# Designing an antibody against P2-like prophage tail protein X

The target is bacterial P2-like prophage tail protein X: MIVYRTRAGDSLDWVCWQHYGEQSGALEVVLETNQGLADYGPVLPRGLAVVLPDIVVPESRKEVSLWD

The starting antibody Fv, numbered sequentially along each chain, is: VH: QVQLVQSGGEVKKPGASVKVSCKASGYDITDSGISWVRQAPGQGLEWMGWILPVNGKKNYEQKFQGRVTMTTDTSTGTAYMELRSLTSDDTAVYYCARGGFDEETYLYTTVMDVWGQGTTVTVSS VL: DIQLTQSPDSLAVSLGERATINCKSSQSLFIRSRGKNFLAWYQQKPGQPPKLLIYWASTRASGVPDRFSGSGSGTDFTLTISSLQAEDVAVYYCQQYYSITWTFGGGTKVDIK

A model of the two together, with the target as the first chain:
């Protein structure tokens, strides 16, 4: 679990993509973990501390085969 | 040049409280986090919690939850740790340490790159 | 909580010889999207506060001599002192900063044989 400091003009979508990549449901988990973050709107001010929790996602059958 | 200077040692009785100060100089205290770590005599390092001075966000280790309060005064560049309901098990050296910040990733790394000199707290009847 | 187990608890090494300290984590400290292992090493000499040696598992902190190196990934990490000096007598701690509740290893005492 990681803490990110926002830059001026960050969107939460971009912060999630940068950290999690193409991870479904990441935005919802981050909003649940960071109470009040949604109140800032779509563009975040600089200097917010955003907790980025570990997100466990189902692995695809193909991805599991490649890593085994 | 970057320094953390802590308040002097204290002797306390069981049931009392202690408040340790940690004065930052040579940098803006709002640019990083502050961790508190203690070390009992002859023992290893034990993390107690951290605070982000920029917004006052905190996280405490579970065993200290309810007994510890961490605060900062950004106008003086000073962090504080108060530990209440002391017992003899709280006898230790208490350190403050600057948590790192990685400018490449914009992550608070919590890597403790600058440490205070330590404050000895002795709890005895 | 993430448990860190250091080995050995102590070792004695002749001056100029290699010292090797291991740290094993109960879970992986590697974040794939960042390409980083969230592990640090500290040195603590008697009567002094700890000093940062290594972060990101293998990056030397500023001013740390080249004889100190960190390696490993995932759950298994190593601190190596390639040629032990007298001033390297200390206790060495690993620390994870992967989870919000950071933990230290139990420490490894290094002495001169």
């Amino acid at each position: 679990m990681i803490v990110y400091r926002t830059r001026a003009g960050d969107s939460l979508d971009w912060v999630c993509w940068q950290h999690y990549g193409e991870q479904s449901g990441a935005l919802e988990v981050v909003l649940e973990t960071n109470q009040g973050l949604a109140d800032y709107g779509p563009v975040l001010p600089r200097g917010l501390a955003v907790v980025l929790p570990d997100i466990v996602v189902p692995e695809s059958r193909k991805e599991v085969s490649l890593w085994d | 040049q970057v320094q953390l200077v802590q308040s002097g040692g204290e002797v306390k009785k069981p049931g009392a409280s202690v408040k340790v100060s940690c004065k930052a100089s040579g940098y803006d205290i709002t640019d990083s986090g502050i961790s508190w770590v203690r070390q009992a005599p002859g023992q290893g390092l034990e993390w107690m919690g951290w605070i982000l001075p920029v917004n006052g966000k905190k996280n405490y280790e579970q065993k200290f939850q309810g007994r510890v309060t961490m605060t900062t005064d950004t106008s003086t560049g000073t962090a504080y740790m108060e530990l209440r309901s002391l017992t003899s098990d709280d006898t230790a050296v208490y350190y403050c340490a600057r948590g790192g910040f990685d400018e490449e990733t914009y992550l608070y790394t919590t890597v403790m790159d600058v440490w205070g000199q330590g404050t000895t707290v002795t709890v005895s009847s | 909580d993430i448990q860190l187990t250091q080995s050995p608890d102590s070792l004695a090494v002749s001056l100029g010889e290699r010292a090797t300290i291991n740290c094993k984590s109960s879970q992986s400290l590697f974040i794939r999207s960042r390409g980083k292992n969230f592990l640090a090493w500290y040195q603590q000499k008697p009567g002094q506060p700890p000093k940062l040696l290594i972060y990101w598992a293998s990056t030397r902190a500023s001013g740390v001599p080249d004889r100190f190196s960190g390696s490993g990934s995932g759950t298994d990490f190593t601190l190596t002192i390639s040629s032990l000096q007298a001033e390297d007598v200390a206790v060495y701690y690993c620390q994870q900063y992967y989870s919000i509740t950071w933990t230290f290893g139990g420490g490894t005492k290094v002495d001169i044989k």

All structures and shifts in binding described here are computed predictions, not laboratory measurements.

## The VH loops and the target's first strand

What is the expected effect on affinity of proline in place of VH Phe101 and arginine in place of VH Tyr108? A large decrease. Both original CDR-H3 rings lie against target Arg5, and Tyr108 also touches target Val3 and Tyr4. The variant cannot be placed reliably on the target. Proline may distort the loop, or arginine may repel Arg5. The starting design remains the parent sequence, the best so far and the basis for the next trial.

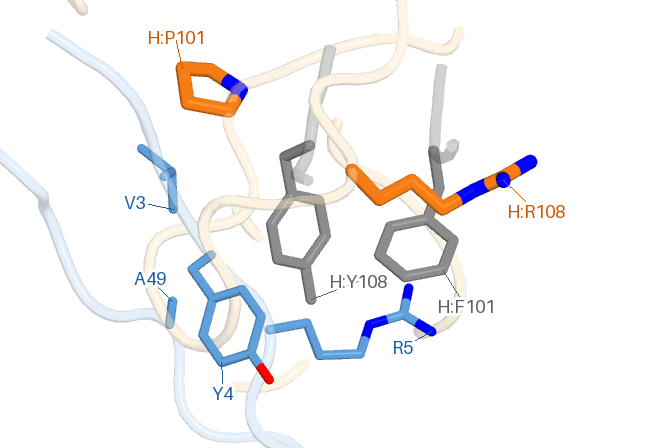
VH Pro101 and Arg108 are overlaid on the earlier pose near target Val3, Tyr4 and Arg5, with old side chains gray, new ones orange and target residues blue. These views use one predicted model apiece and draw its polar contacts as dashes; the text goes by what most predictions agree on, which may be fewer bonds.

Is it worth putting tyrosine in place of VH Trp50 and tryptophan in place of VH Leu107? Probably not; binding is predicted to fall sharply. Trp50 in CDR-H2 rests on target Val3, while Leu107 in CDR-H3 fits against target Ile2 and Tyr4. No convincing complex emerges afterward. Tryptophan may be too bulky at 107, though either change could be responsible.

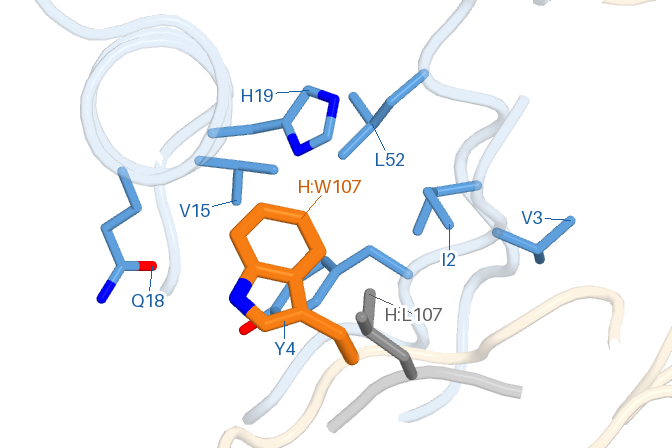
Tryptophan replaces VH Leu107 near target Ile2, Tyr4 and His19.

## CDR-L1, the target helix and the VH contacts around target Arg5

Does threonine in place of VL Ser33 affect binding? It seems to: predicted binding improves greatly. Both versions of this CDR-L1 residue hydrogen-bond to the backbone of His19 in the target helix. The new contacts appear elsewhere, as VL Arg34 settles against His19 and VH Tyr108 reaches target Ala49. Threonine keeps the hydroxyl and adds a methyl branch, which may steady the loop. This variant becomes the parent sequence.

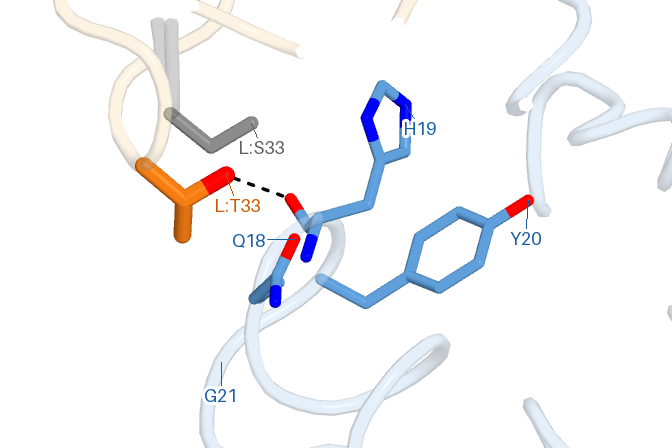
Threonine replaces VL Ser33 beside target Gln18, His19 and Tyr20.

Does binding get better or worse with arginine in place of VH Phe101 and methionine in place of VL Arg34? Much worse, according to the prediction. Phe101 leans on target Arg5, and Arg34 both touches and hydrogen-bonds to target His19. The variant's position is uncertain, but both changes are plausible liabilities: one brings positive charges together, and the other removes a side chain that donates hydrogen bonds.

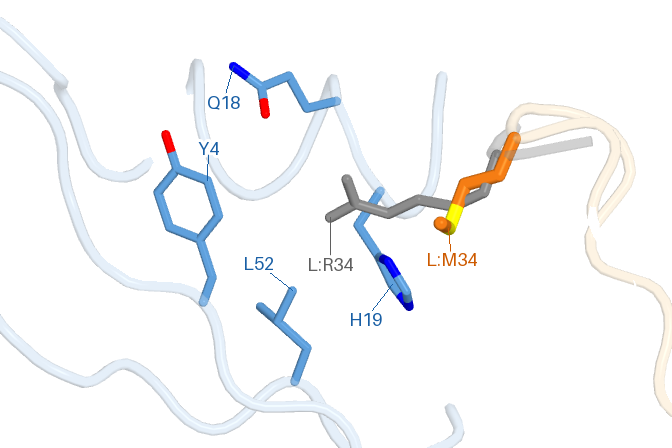
Methionine in place of VL Arg34 is overlaid on the earlier pose near target Gln18 and His19.

What should happen to affinity with tyrosine in place of VH Phe101 and arginine in place of VL Thr33? A steep drop is predicted. The parent sequence uses these positions to contact target Arg5 and the His19 backbone, and the variant finds no dependable fit. Adding a hydroxyl to a ring looks milder than putting a long, charged side chain beside the helix, but this trial cannot separate the two.

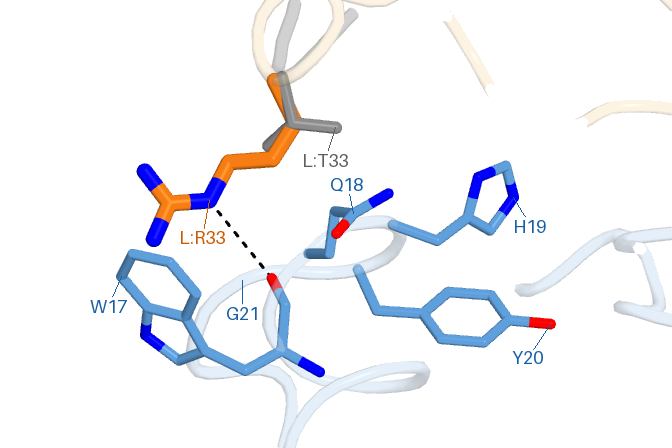
Arginine replaces VL Thr33 beside target residues Trp17 through Gly21.

Would glycine in place of VH Tyr106 and serine in place of VL Tyr98 pay off? Probably not; far weaker binding is expected. Tyr106 lies across target Tyr4, Arg5 and Arg7 and pairs its backbone with that of Arg5. Tyr98 in CDR-L3 only grazes target Ile2 and Asp54. The new contacts cannot be read with confidence. Glycine removes a broad surface and adds flexibility, which could undermine the backbone pairing, although serine may contribute too.

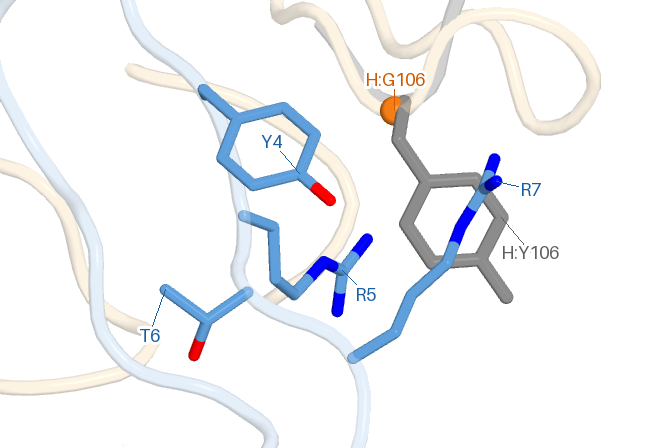
Glycine replaces VH Tyr106 alongside target Tyr4, Arg5, Thr6 and Arg7.

Do glutamate in place of VH Asp31 and aspartate in place of VL Ile31 make a difference? They seem to: modelled binding weakens greatly. Asp31 in CDR-H1 holds target Arg5 through a salt bridge and a backbone hydrogen bond, whereas the longer glutamate hardly meets it despite having the same charge. In VL, aspartate loses isoleucine's contact with target His19. A backbone hydrogen bond gained between VL Tyr98 and target Met1 apparently cannot compensate.

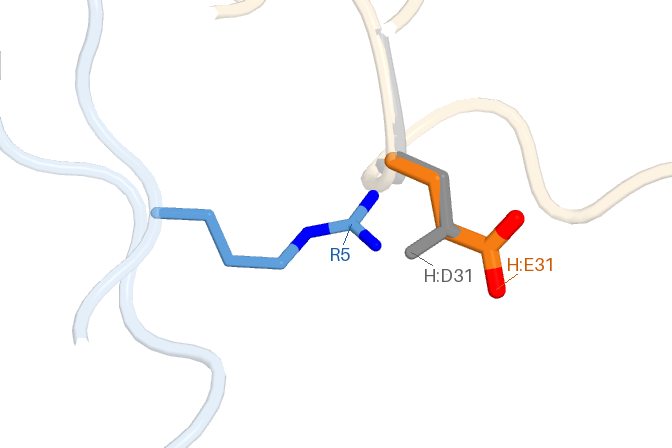
Glutamate replaces VH Asp31 near target Arg5, with the old binder overlaid on the new pose.

## Along the target's strand and helix

Is binding stronger or weaker with only arginine in place of VH Tyr108? Far weaker, the prediction suggests. Tyrosine spreads over target Val3, Tyr4, Arg5 and Ala49, hydrogen-bonds to Arg5 and pairs backbones with Val3. Arginine leaves no trustworthy arrangement, even with VH Phe101 intact. Losing the ring and adding positive charge near Arg5 are both likely costs.

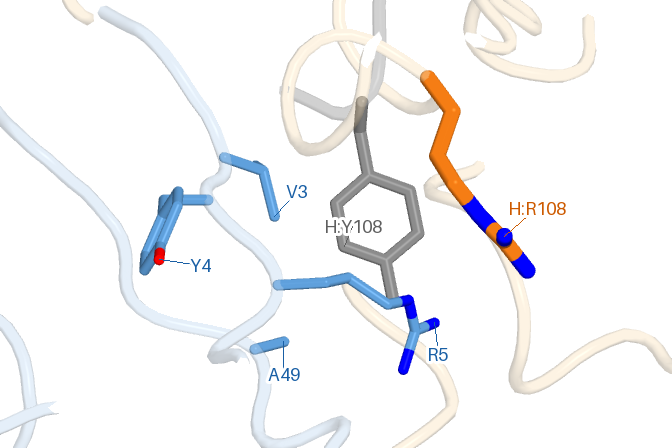
Arginine replaces VH Tyr108 near target Val3, Tyr4, Arg5 and Ala49.

How is affinity expected to respond to lysine in place of VH Tyr108? With a large decrease. Tyrosine's contacts along the target strand again give way to an uncertain complex. Like arginine, lysine is flexible and positive, and it seems a poor substitute for a flat, neutral ring here.

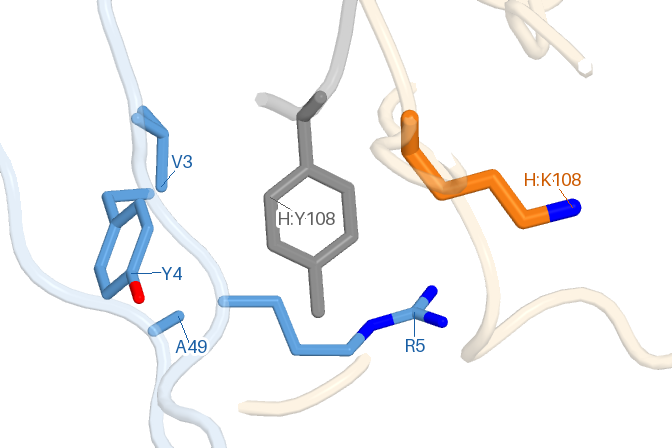
Lysine in place of VH Tyr108 is overlaid on the earlier pose near target Val3, Tyr4, Arg5 and Ala49.

Are phenylalanines in place of both VH Tyr108 and VL Arg34 worthwhile? Probably not; predicted binding falls a long way. The original residues hydrogen-bond to target Arg5 and His19 respectively, and the variant has no well-defined placement. Phenylalanine keeps a ring at 108 but offers no polar group at either site. Either loss might matter, so this does not show that tyrosine's hydroxyl is essential.

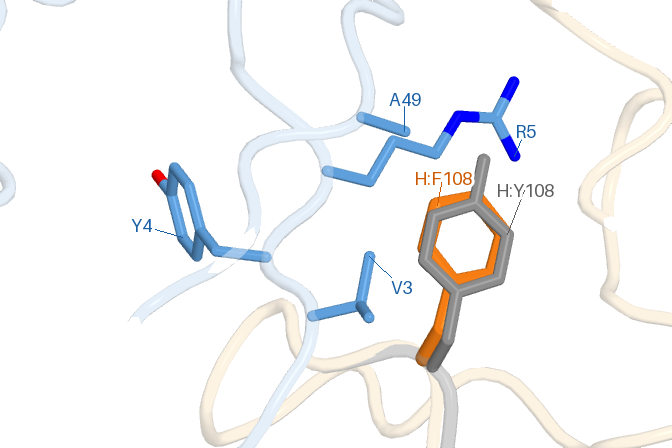
Phenylalanine replaces VH Tyr108 beside target Val3, Tyr4, Arg5 and Ala49.

Does histidine in place of VL Thr33 alter binding? It doesn't appear to; the prediction is about the same. Histidine gives up the hydrogen bond to the target His19 backbone and rests against target Gln18 and Gly21, perhaps an even trade. The parent sequence keeps threonine.

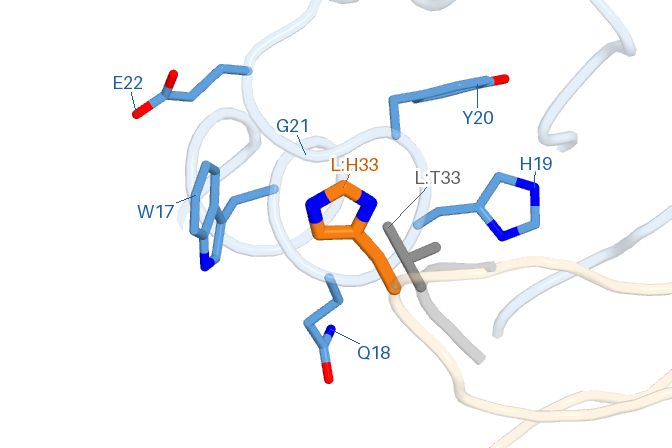
Histidine replaces VL Thr33 near target Gln18, His19 and Gly21.

Which way does binding move with proline in place of VH Leu107? It is predicted to get much worse. Leucine nestles against target Ile2 and Tyr4, and with proline no reliable binding mode appears. Besides offering less hydrophobic reach, proline may bend the backbone between VH Tyr106 and Tyr108, both of which pair with the target strand.

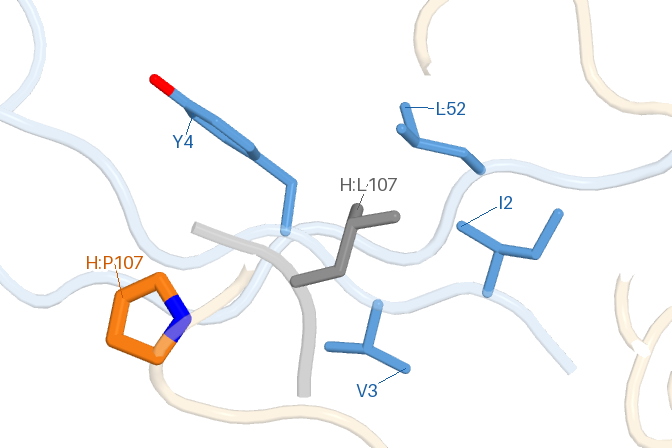
Proline in place of VH Leu107 is overlaid on the earlier pose near target Ile2, Val3 and Tyr4.

## CDR-H2, CDR-L3 and the target's N-terminus

What is the expected effect of isoleucine in place of VH Leu52? A decrease in affinity. Both isomers touch target Val3 from CDR-H2, but surrounding contacts shift. VH Trp50 and Asn59 lose target Met1, and VH Tyr108 loses target Tyr4. In exchange, VH Asp31 leans on target Arg5, while VH Tyr108 and Thr109 hydrogen-bond to the target backbone at Gly47 and Val3 respectively. Branching closer to the backbone may nudge the interface into a poorer fit.

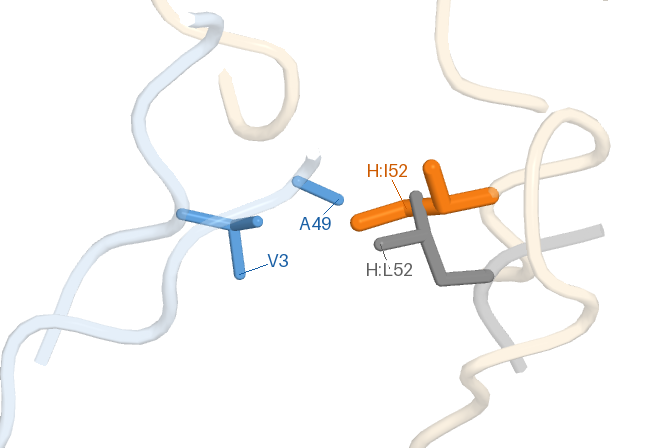
Isoleucine replaces VH Leu52 near target Val3 and Ala49.

Is it worth trying aspartate in place of VH Asn55 and serine in place of VL Thr101? Probably, yes; a gain in binding is predicted. Position 55 in CDR-H2 only brushes target Ala49 before and after, and position 101 in CDR-L3 makes no lasting contact in either form. VH Trp50 even loses touch with target Met1. The contacts do not explain the gain, but both changes enter the parent sequence.

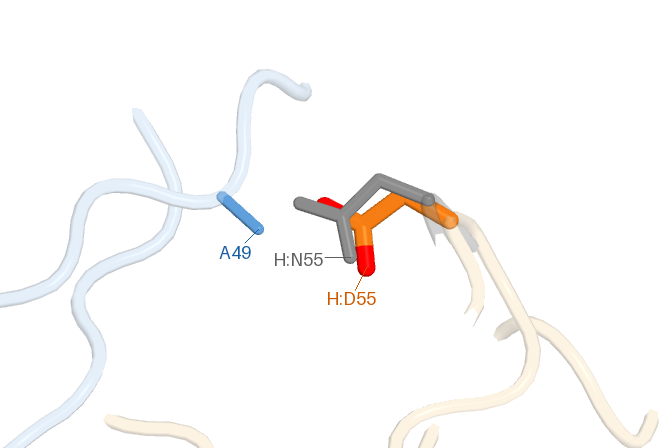
Aspartate replaces VH Asn55 near target Ala49.

Do phenylalanines in place of VL Ile100 and VL Trp102 affect binding? They seem to: computed binding improves. Ile100 touches only target Met1, whereas Phe100 also reaches target Val51 and Pro53. Trp102 has no consistent contact, but the smaller Phe102 meets Met1, and VH Trp50 regains its own contact there. Together, these CDR-L3 rings appear to fit this hydrophobic patch more closely, though neither can be credited alone. Both are kept.

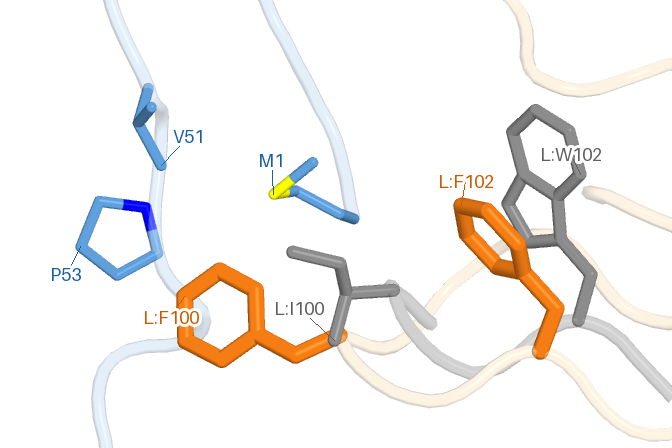
Phenylalanines replace VL Ile100 and Trp102 near target Met1, Val51 and Pro53.

## The whole interface

The best design carries VH Asp55 with VL Thr33, Phe100, Ser101 and Phe102. Its interface is confidently modelled, and it is predicted to bind far better than the starting antibody.

Its sequence is: VH: QVQLVQSGGEVKKPGASVKVSCKASGYDITDSGISWVRQAPGQGLEWMGWILPVDGKKNYEQKFQGRVTMTTDTSTGTAYMELRSLTSDDTAVYYCARGGFDEETYLYTTVMDVWGQGTTVTVSS VL: DIQLTQSPDSLAVSLGERATINCKSSQSLFIRTRGKNFLAWYQQKPGQPPKLLIYWASTRASGVPDRFSGSGSGTDFTLTISSLQAEDVAVYYCQQYYSFSFTFGGGTKVDIK

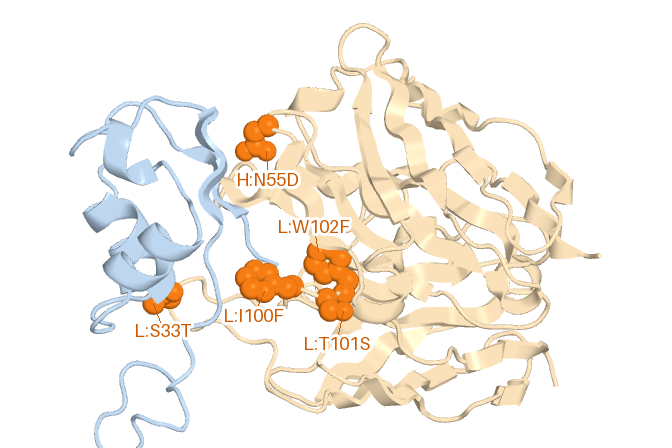
The final complex shows the target in pale blue and the binder in pale orange, with side chains that differ from the start as orange spheres.

The predictions favor a CDR-H3 that pairs backbones with the target strand from Val3 to Arg5 and covers it with aromatic and hydrophobic side chains: VH Phe101, Tyr106, Leu107 and Tyr108. The clearest things to avoid are positive charge at 108 and proline at 107. Support for keeping Phe101, Tyr106 and the short, acidic VH Asp31 is less direct, since each changes only alongside another residue.

At the helix around target His19, they favor threonine over serine at VL 33, with histidine about as good as threonine. Hydrophobic VL Ile31 and hydrogen-bonding VL Arg34 also look worth preserving, again on the evidence of paired changes.

Around target Met1, Val3, Val51 and Pro53, they favor well-fitted hydrophobic side chains: VL Phe100 and Phe102 together, VH Trp50, and leucine over isoleucine at VH 52. The pair of VH Asp55 and VL Ser101 is favored too, despite making little direct contact with the target.